Biochemist: The target is a gamma-glutamylcyclotransferase from Pseudomonadota: MNSLFVYGTLAPGERNAHIMDGMTGTWQKASVRGKKFIKGWGRSKLAPGFFPDPNGDLVKGLIFRSNDLPAHWQRLDDFEGADYQRVEIEAILDTGELITTFIYRAVPRT

The starting nanobody, numbered sequentially along its chain, is: QVQLQESGGGLVQAGGSLRLSCTASGRTSGITQTGWFRQAPGKEREFVATVVQNGDITDYADSVKGRFTISRDNAKNTVYLQMNSLKPEDTAVYYCAAIRLLTSTSWEAEIYWGQGTQVTVSS

Structural biologist: All structures and binding outcomes here are computed, not measured.

Biochemist: The first mutant combines T34V in CDR1 with I111V in CDR3. What do the old residues touch?

Structural biologist: That is unclear, since the starting design cannot be placed reliably. Computed binding goes up, and both changes stay. V34 grazes target W41, and V111 rests against target L46. These hydrophobic contacts may help, but neither change can be credited alone.

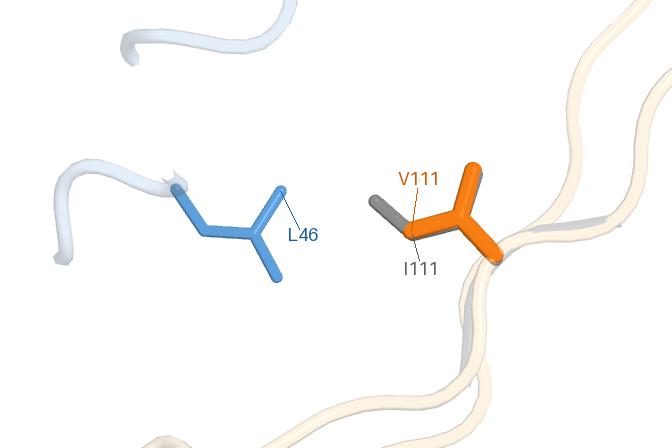
I111V near target L46, with the old binder overlaid on the new pose, the old side chain gray, the new one orange and target residues blue. These views use one predicted model apiece and draw its polar contacts as dashes; the discussion ignores those that don't recur across predictions.

Biochemist: What about W107D in CDR3? The tryptophan lies against target Y7, K36, I38 and P48 and hydrogen-bonds to the Y7 backbone.

Structural biologist: It scores below the current lead, and its placement becomes uncertain. A small, charged aspartate probably cannot replace a broad ring on that largely nonpolar surface.

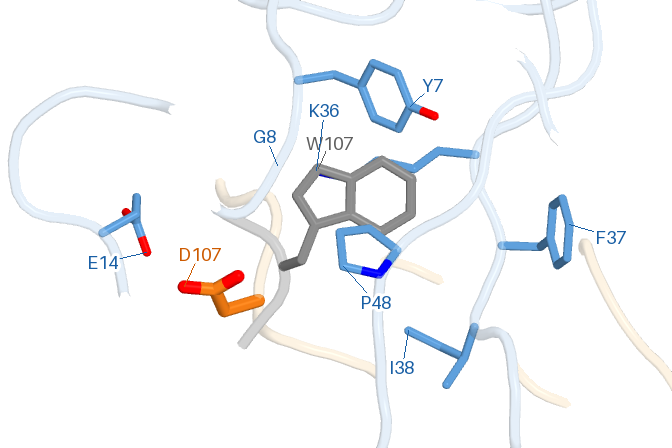
W107D with target Y7, K36, I38 and P48.

Biochemist: In CDR1, Q33 touches target F37, I38 and W41 and hydrogen-bonds to the I38 backbone. What does Q33E do?

Structural biologist: Predicted affinity falls sharply, with no dependable pose. Glutamate has a similar shape, but it likely loses the amide's hydrogen-bond donor and puts a charge among hydrophobic groups.

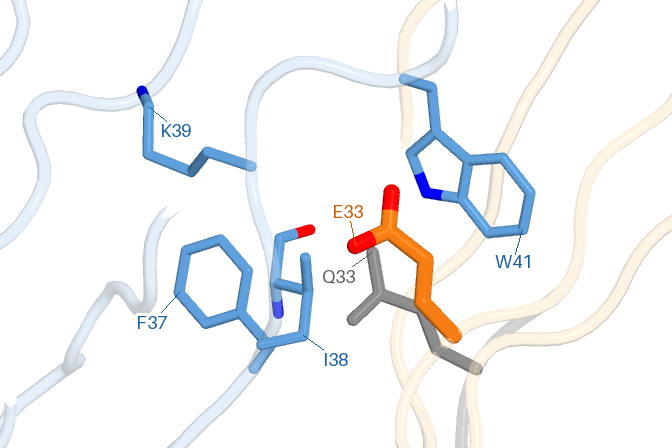
Q33E with target F37, I38 and W41.

Biochemist: And I99V, at a CDR3 residue that sits against target I38 and W41?

Structural biologist: It is predicted to weaken binding, and the complex is no longer well defined. Valine is one carbon shorter, perhaps too short to fill the space between them.

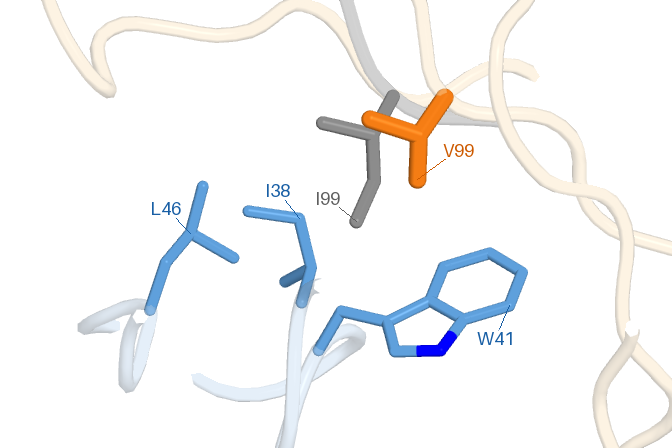
I99V with target I38, W41 and L46.

Biochemist: G55 in CDR2 only brushes target K35. How does G55V fare?

Structural biologist: It scores above the current lead and takes its place. The valine meets target F51, probably adding hydrophobic contact where glycine has no side chain to offer.

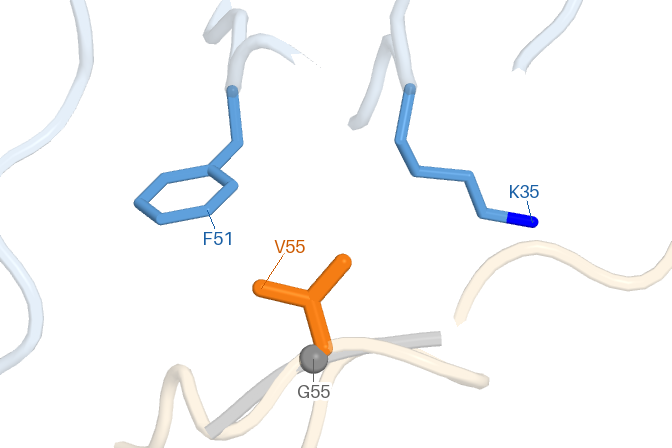
G55V near target K35 and F51, with the old binder overlaid on the new pose.

Biochemist: D59, also in CDR2, forms a salt bridge with target R43. What happens with D59L?

Structural biologist: Computed binding goes down steeply, and no clear docking position emerges. Leucine cannot pair with arginine, which suggests that the negative charge matters here.

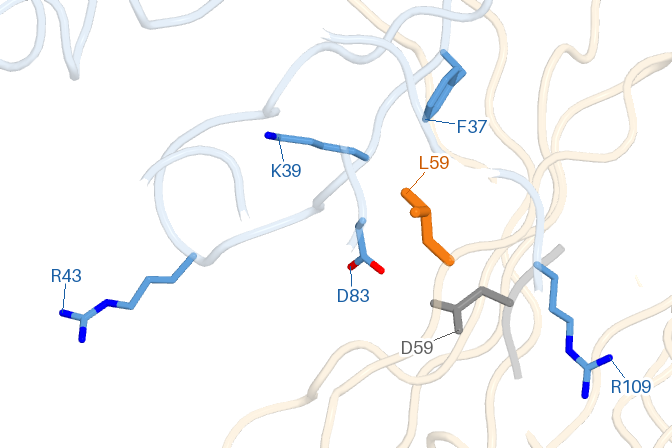
D59L with target K39, R43 and R109.

Biochemist: L101 in CDR3 leans on target K36 and I38. What about L101T?

Structural biologist: Predicted affinity falls, leaving the pose in doubt. Threonine is smaller and more polar, so it presumably covers less of the isoleucine and the lysine's hydrocarbon stem.

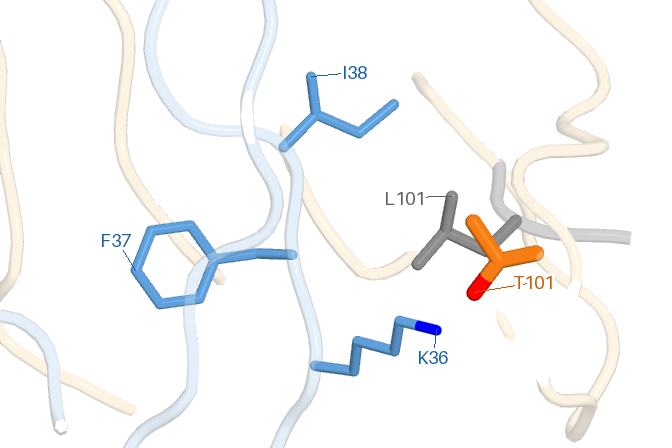
L101T with target K36, F37 and I38.

Biochemist: Next come Q33N, D59F and W107L together. In the current lead, Q33 bonds to the target's I38 backbone and touches I38 and W41, D59 pairs with target R43, and W107 covers target Y7, K36, F37 and P48.

Structural biologist: This mutant scores far below the current lead and has no trustworthy pose. Losing the salt bridge and the large ring could explain that, given the earlier changes at those positions. The effect of Q33N cannot be separated out.

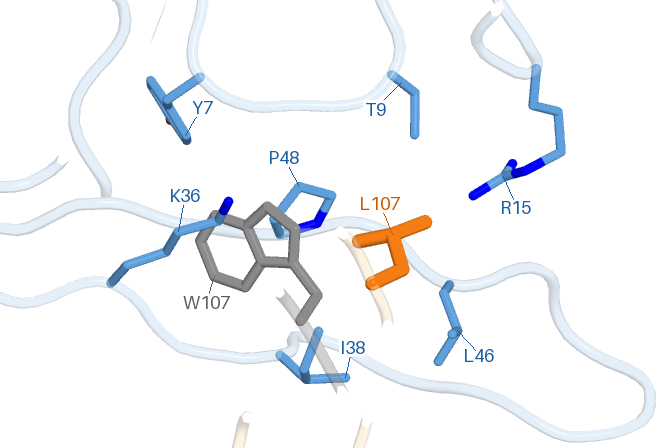
W107L with target Y7, K36, I38 and P48.

Biochemist: What about A98G, S106Y and V111L, all in CDR3? A98 and V111 just reach target W41, while the S106 backbone hydrogen-bonds to target K36.

Structural biologist: Computed binding is about the same, so the current lead stays. Y106 keeps the backbone bond and reaches target Y7, A11 and E14. L111 and framework F47 settle against target W41, while G98 makes no lasting contact. However, the nanobody's Q33, F37 and Y60 lose contacts with target W41, G42 and R43, respectively. Gains and losses may cancel.

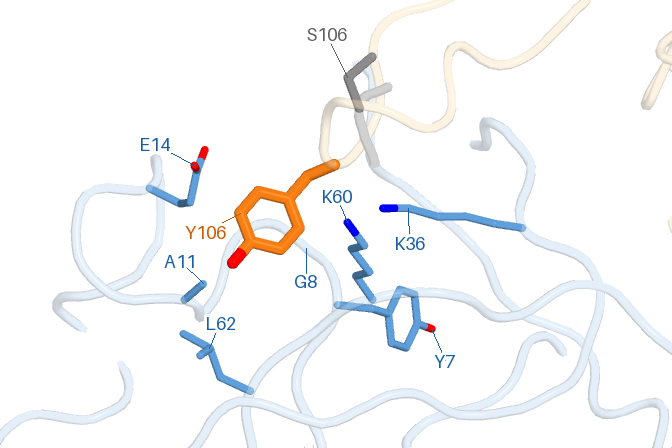
S106Y with target Y7, A11, E14 and K36.

Biochemist: Suppose Q33T is paired with T105D. Q33 has its contacts with target I38 and W41, and T105 in CDR3 rests on target K60.

Structural biologist: The pair is predicted to weaken binding. T33 keeps the backbone bond and the W41 contact but no longer nestles against I38, and D105 only skims target K36. The nanobody's T32 gains contacts with target F37 and I38, but its F37 leaves target G42 and its T103 loses a bond to target K36. Poorer packing may be responsible, though neither change is isolated.

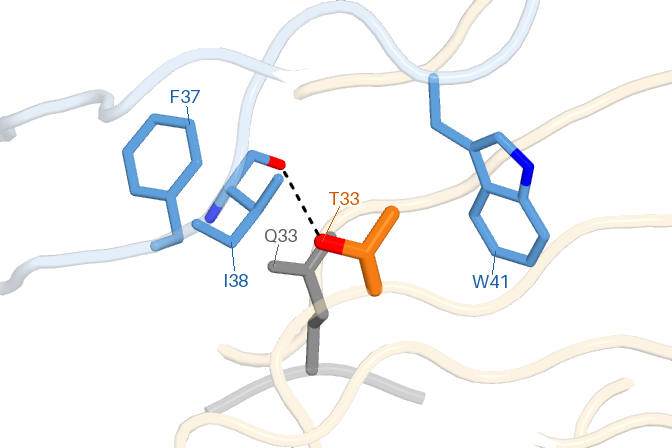
Q33T with target F37, I38 and W41.

Biochemist: How about G30S, I57Y and T105D? G30 in CDR1 has no regular contact, I57 in CDR2 touches target F37 and P108, and T105 meets target K60.

Structural biologist: Predicted affinity hardly moves, and the changes are not kept. S30 stays out of the interface. Y57 retains the isoleucine's contacts and hydrogen-bonds to target K39, D105 forms a salt bridge with target K60, and T32 reaches target F37. The contacts do not explain why these additions bring no gain.

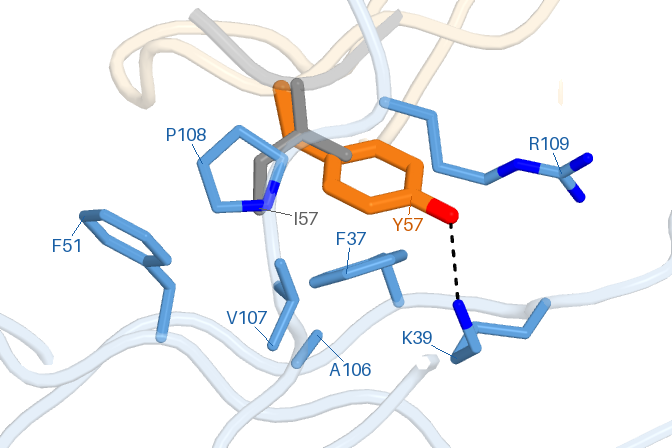
I57Y with target F37, K39 and P108.

Biochemist: The next mutant has T32W and W107Q. T32 in CDR1 lies against target K35, and W107 against target Y7, K36, F37 and P48.

Structural biologist: Computed binding drops a long way, and the nanobody's position is unresolved. Loss of the ring at 107 is again a plausible cause, although the added bulk at 32 could contribute.

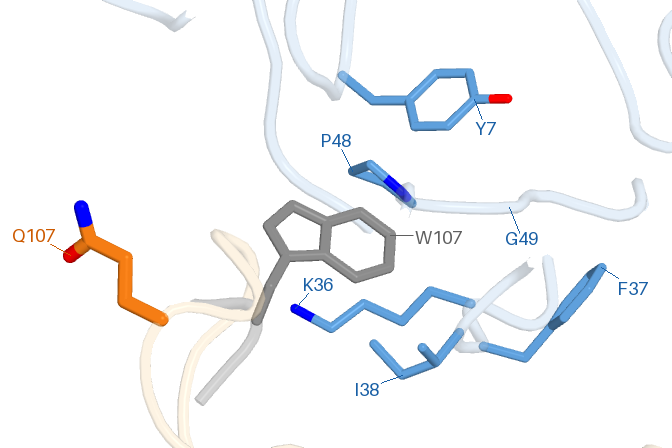
W107Q near target Y7, K36, F37 and P48, with the mutant overlaid on the earlier design's pose.

Biochemist: And T32N alone, at that same contact with target K35?

Structural biologist: It scores level with the current lead, which stands. N32 hydrogen-bonds to the target's K36 backbone instead, and L101 gains contact with target F37. Position 32 seems to accept either small polar residue.

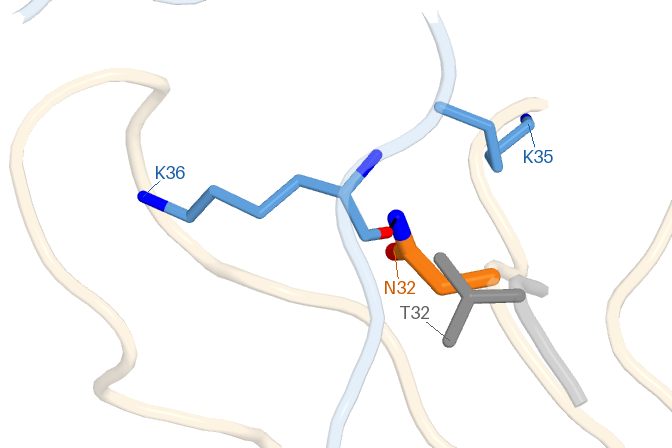
T32N with target K35 and K36.

Biochemist: Now take V52I, L101V and S104Y. V52 in CDR2 touches target K35 and F37, L101 touches target K36 and I38, and the S104 backbone in CDR3 bonds to target K36.

Structural biologist: Predicted affinity falls greatly, and the pose cannot be trusted. Shrinking residue 101 may hurt, as with threonine, but crowding at 52 or 104 is also possible.

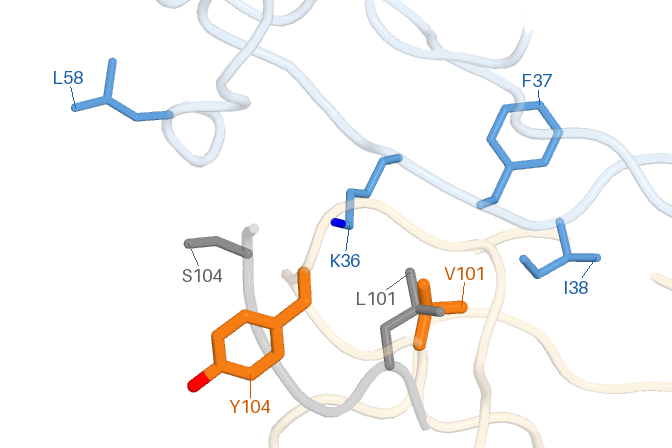
S104Y and L101V near target K36, F37, I38 and L58, with the mutant overlaid on the earlier design's pose.

Biochemist: What does L101F do to the leucine's fit against target K36 and I38?

Structural biologist: It is predicted to strengthen binding, and this mutant becomes the current lead. The ring keeps both contacts and adds target F37. Together with the smaller replacements, this suggests that the site favors a large hydrophobic side chain.

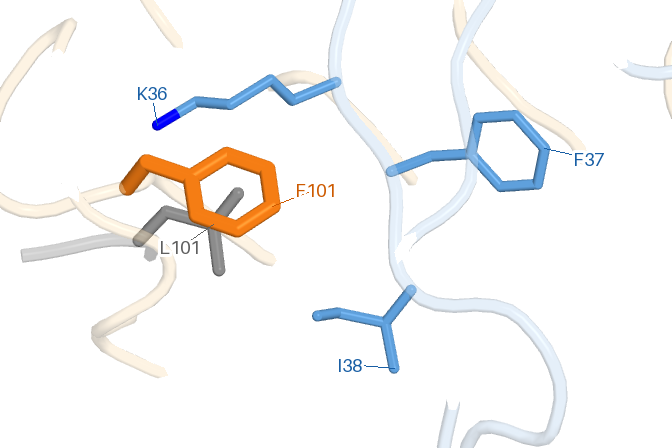
L101F with target K36, F37 and I38.

Biochemist: In this design, Q33 bonds to the target's I38 backbone and touches target W41. What about Q33W?

Structural biologist: It scores far below the current lead, without a convincing pose. Tryptophan is probably too bulky to sit there and make the same hydrogen bond.

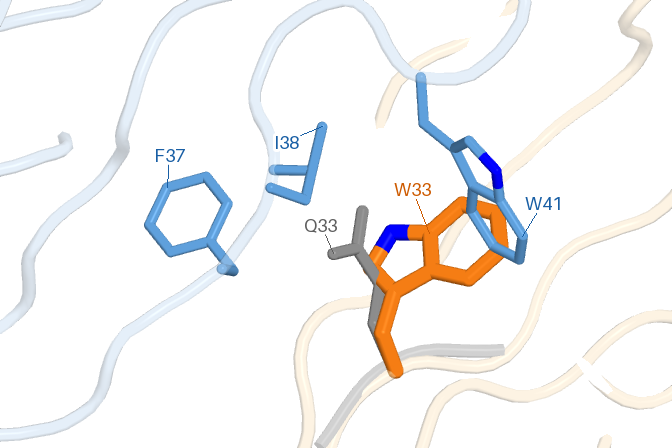
Q33W near target F37, I38 and W41, with the mutant overlaid on the earlier design's pose.

Biochemist: Consider Q33N, I57Y and T105D together. Q33 sits as just described, I57 now touches target F37, F51 and A106, and T105 rests on target K60.

Structural biologist: Computed binding goes up, and all three are carried forward. N33 keeps the backbone bond and lies against target I38 and W41, while D105 forms a salt bridge with target K60. Y57 contacts target F37, F51 and R109, and both Y57 and T58 make backbone-to-backbone bonds with that arginine. T32 also bonds to the target's K36 backbone, and N54 meets target K35.

I57Y and T105D made no net difference alongside G30S. N33 or the presence of F101 may account for the contrast, but no mutant settles it.

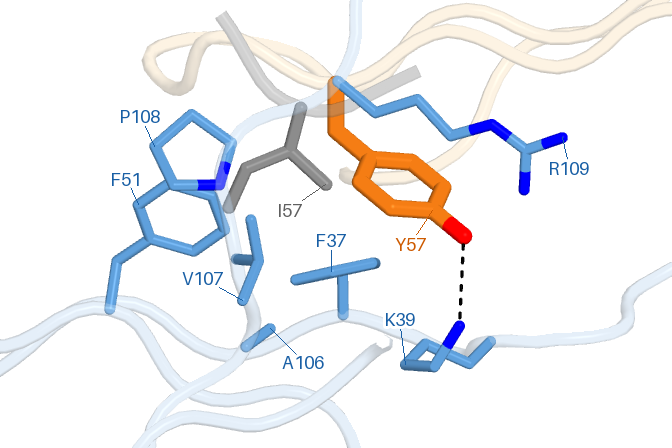
I57Y with target F37, F51, A106 and R109.

Biochemist: What happens with T58P, at the CDR2 residue whose backbone pairs with that of target R109?

Structural biologist: Predicted affinity falls. P58 still has a backbone bond to R109, but D56 loses its own, and N54 and W107 lose contact with target K35 and V59, respectively. Proline is rigid and lacks a backbone NH, so it may distort this pairing.

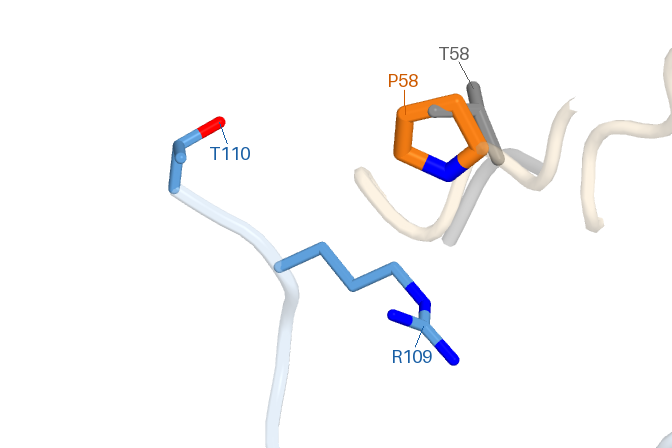
T58P with target R109 and T110.

Biochemist: Which design comes out best overall?

Structural biologist: The one carrying Q33N, T34V, G55V, I57Y, L101F, T105D and I111V. It scores far above the start, and its interface is predicted with confidence: QVQLQESGGGLVQAGGSLRLSCTASGRTSGITNVGWFRQAPGKEREFVATVVQNVDYTDYADSVKGRFTISRDNAKNTVYLQMNSLKPEDTAVYYCAAIRFLTSDSWEAEVYWGQGTQVTVSS

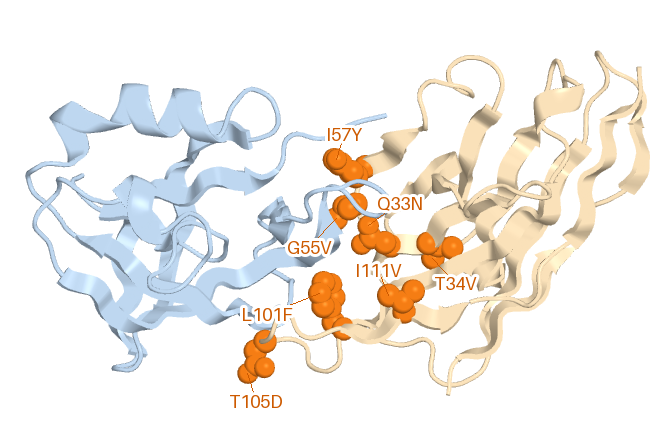
The whole final complex, with the target pale blue, the binder pale orange and side chains that differ from the start as orange spheres.

Biochemist: So what does this target want from a binder?

Structural biologist: The predictions favor hydrophobic cover along the target strand from K35 to I38 and over neighboring W41. Nanobody I99 meets target I38 and W41, F101 spans target K36 to I38, and W107 covers target Y7, K36, P48 and V59. In CDR2, V55 and Y57 lie against target F51.

Polar contacts surround that core. Position 33 appears to suit a neutral amide that bonds to the target's I38 backbone. The CDR3 backbone bonds to target K36, and the backbone of residues 56 to 58 pairs with target R109. An acidic residue at 59 engages target R43 and R109. Another at 105 pairs with target K60, though its individual benefit is unproven.

The predictions argue against smaller side chains at 99, 101 or 107, a negative charge or bulky ring at 33, a hydrophobic residue at 59, and proline at 58.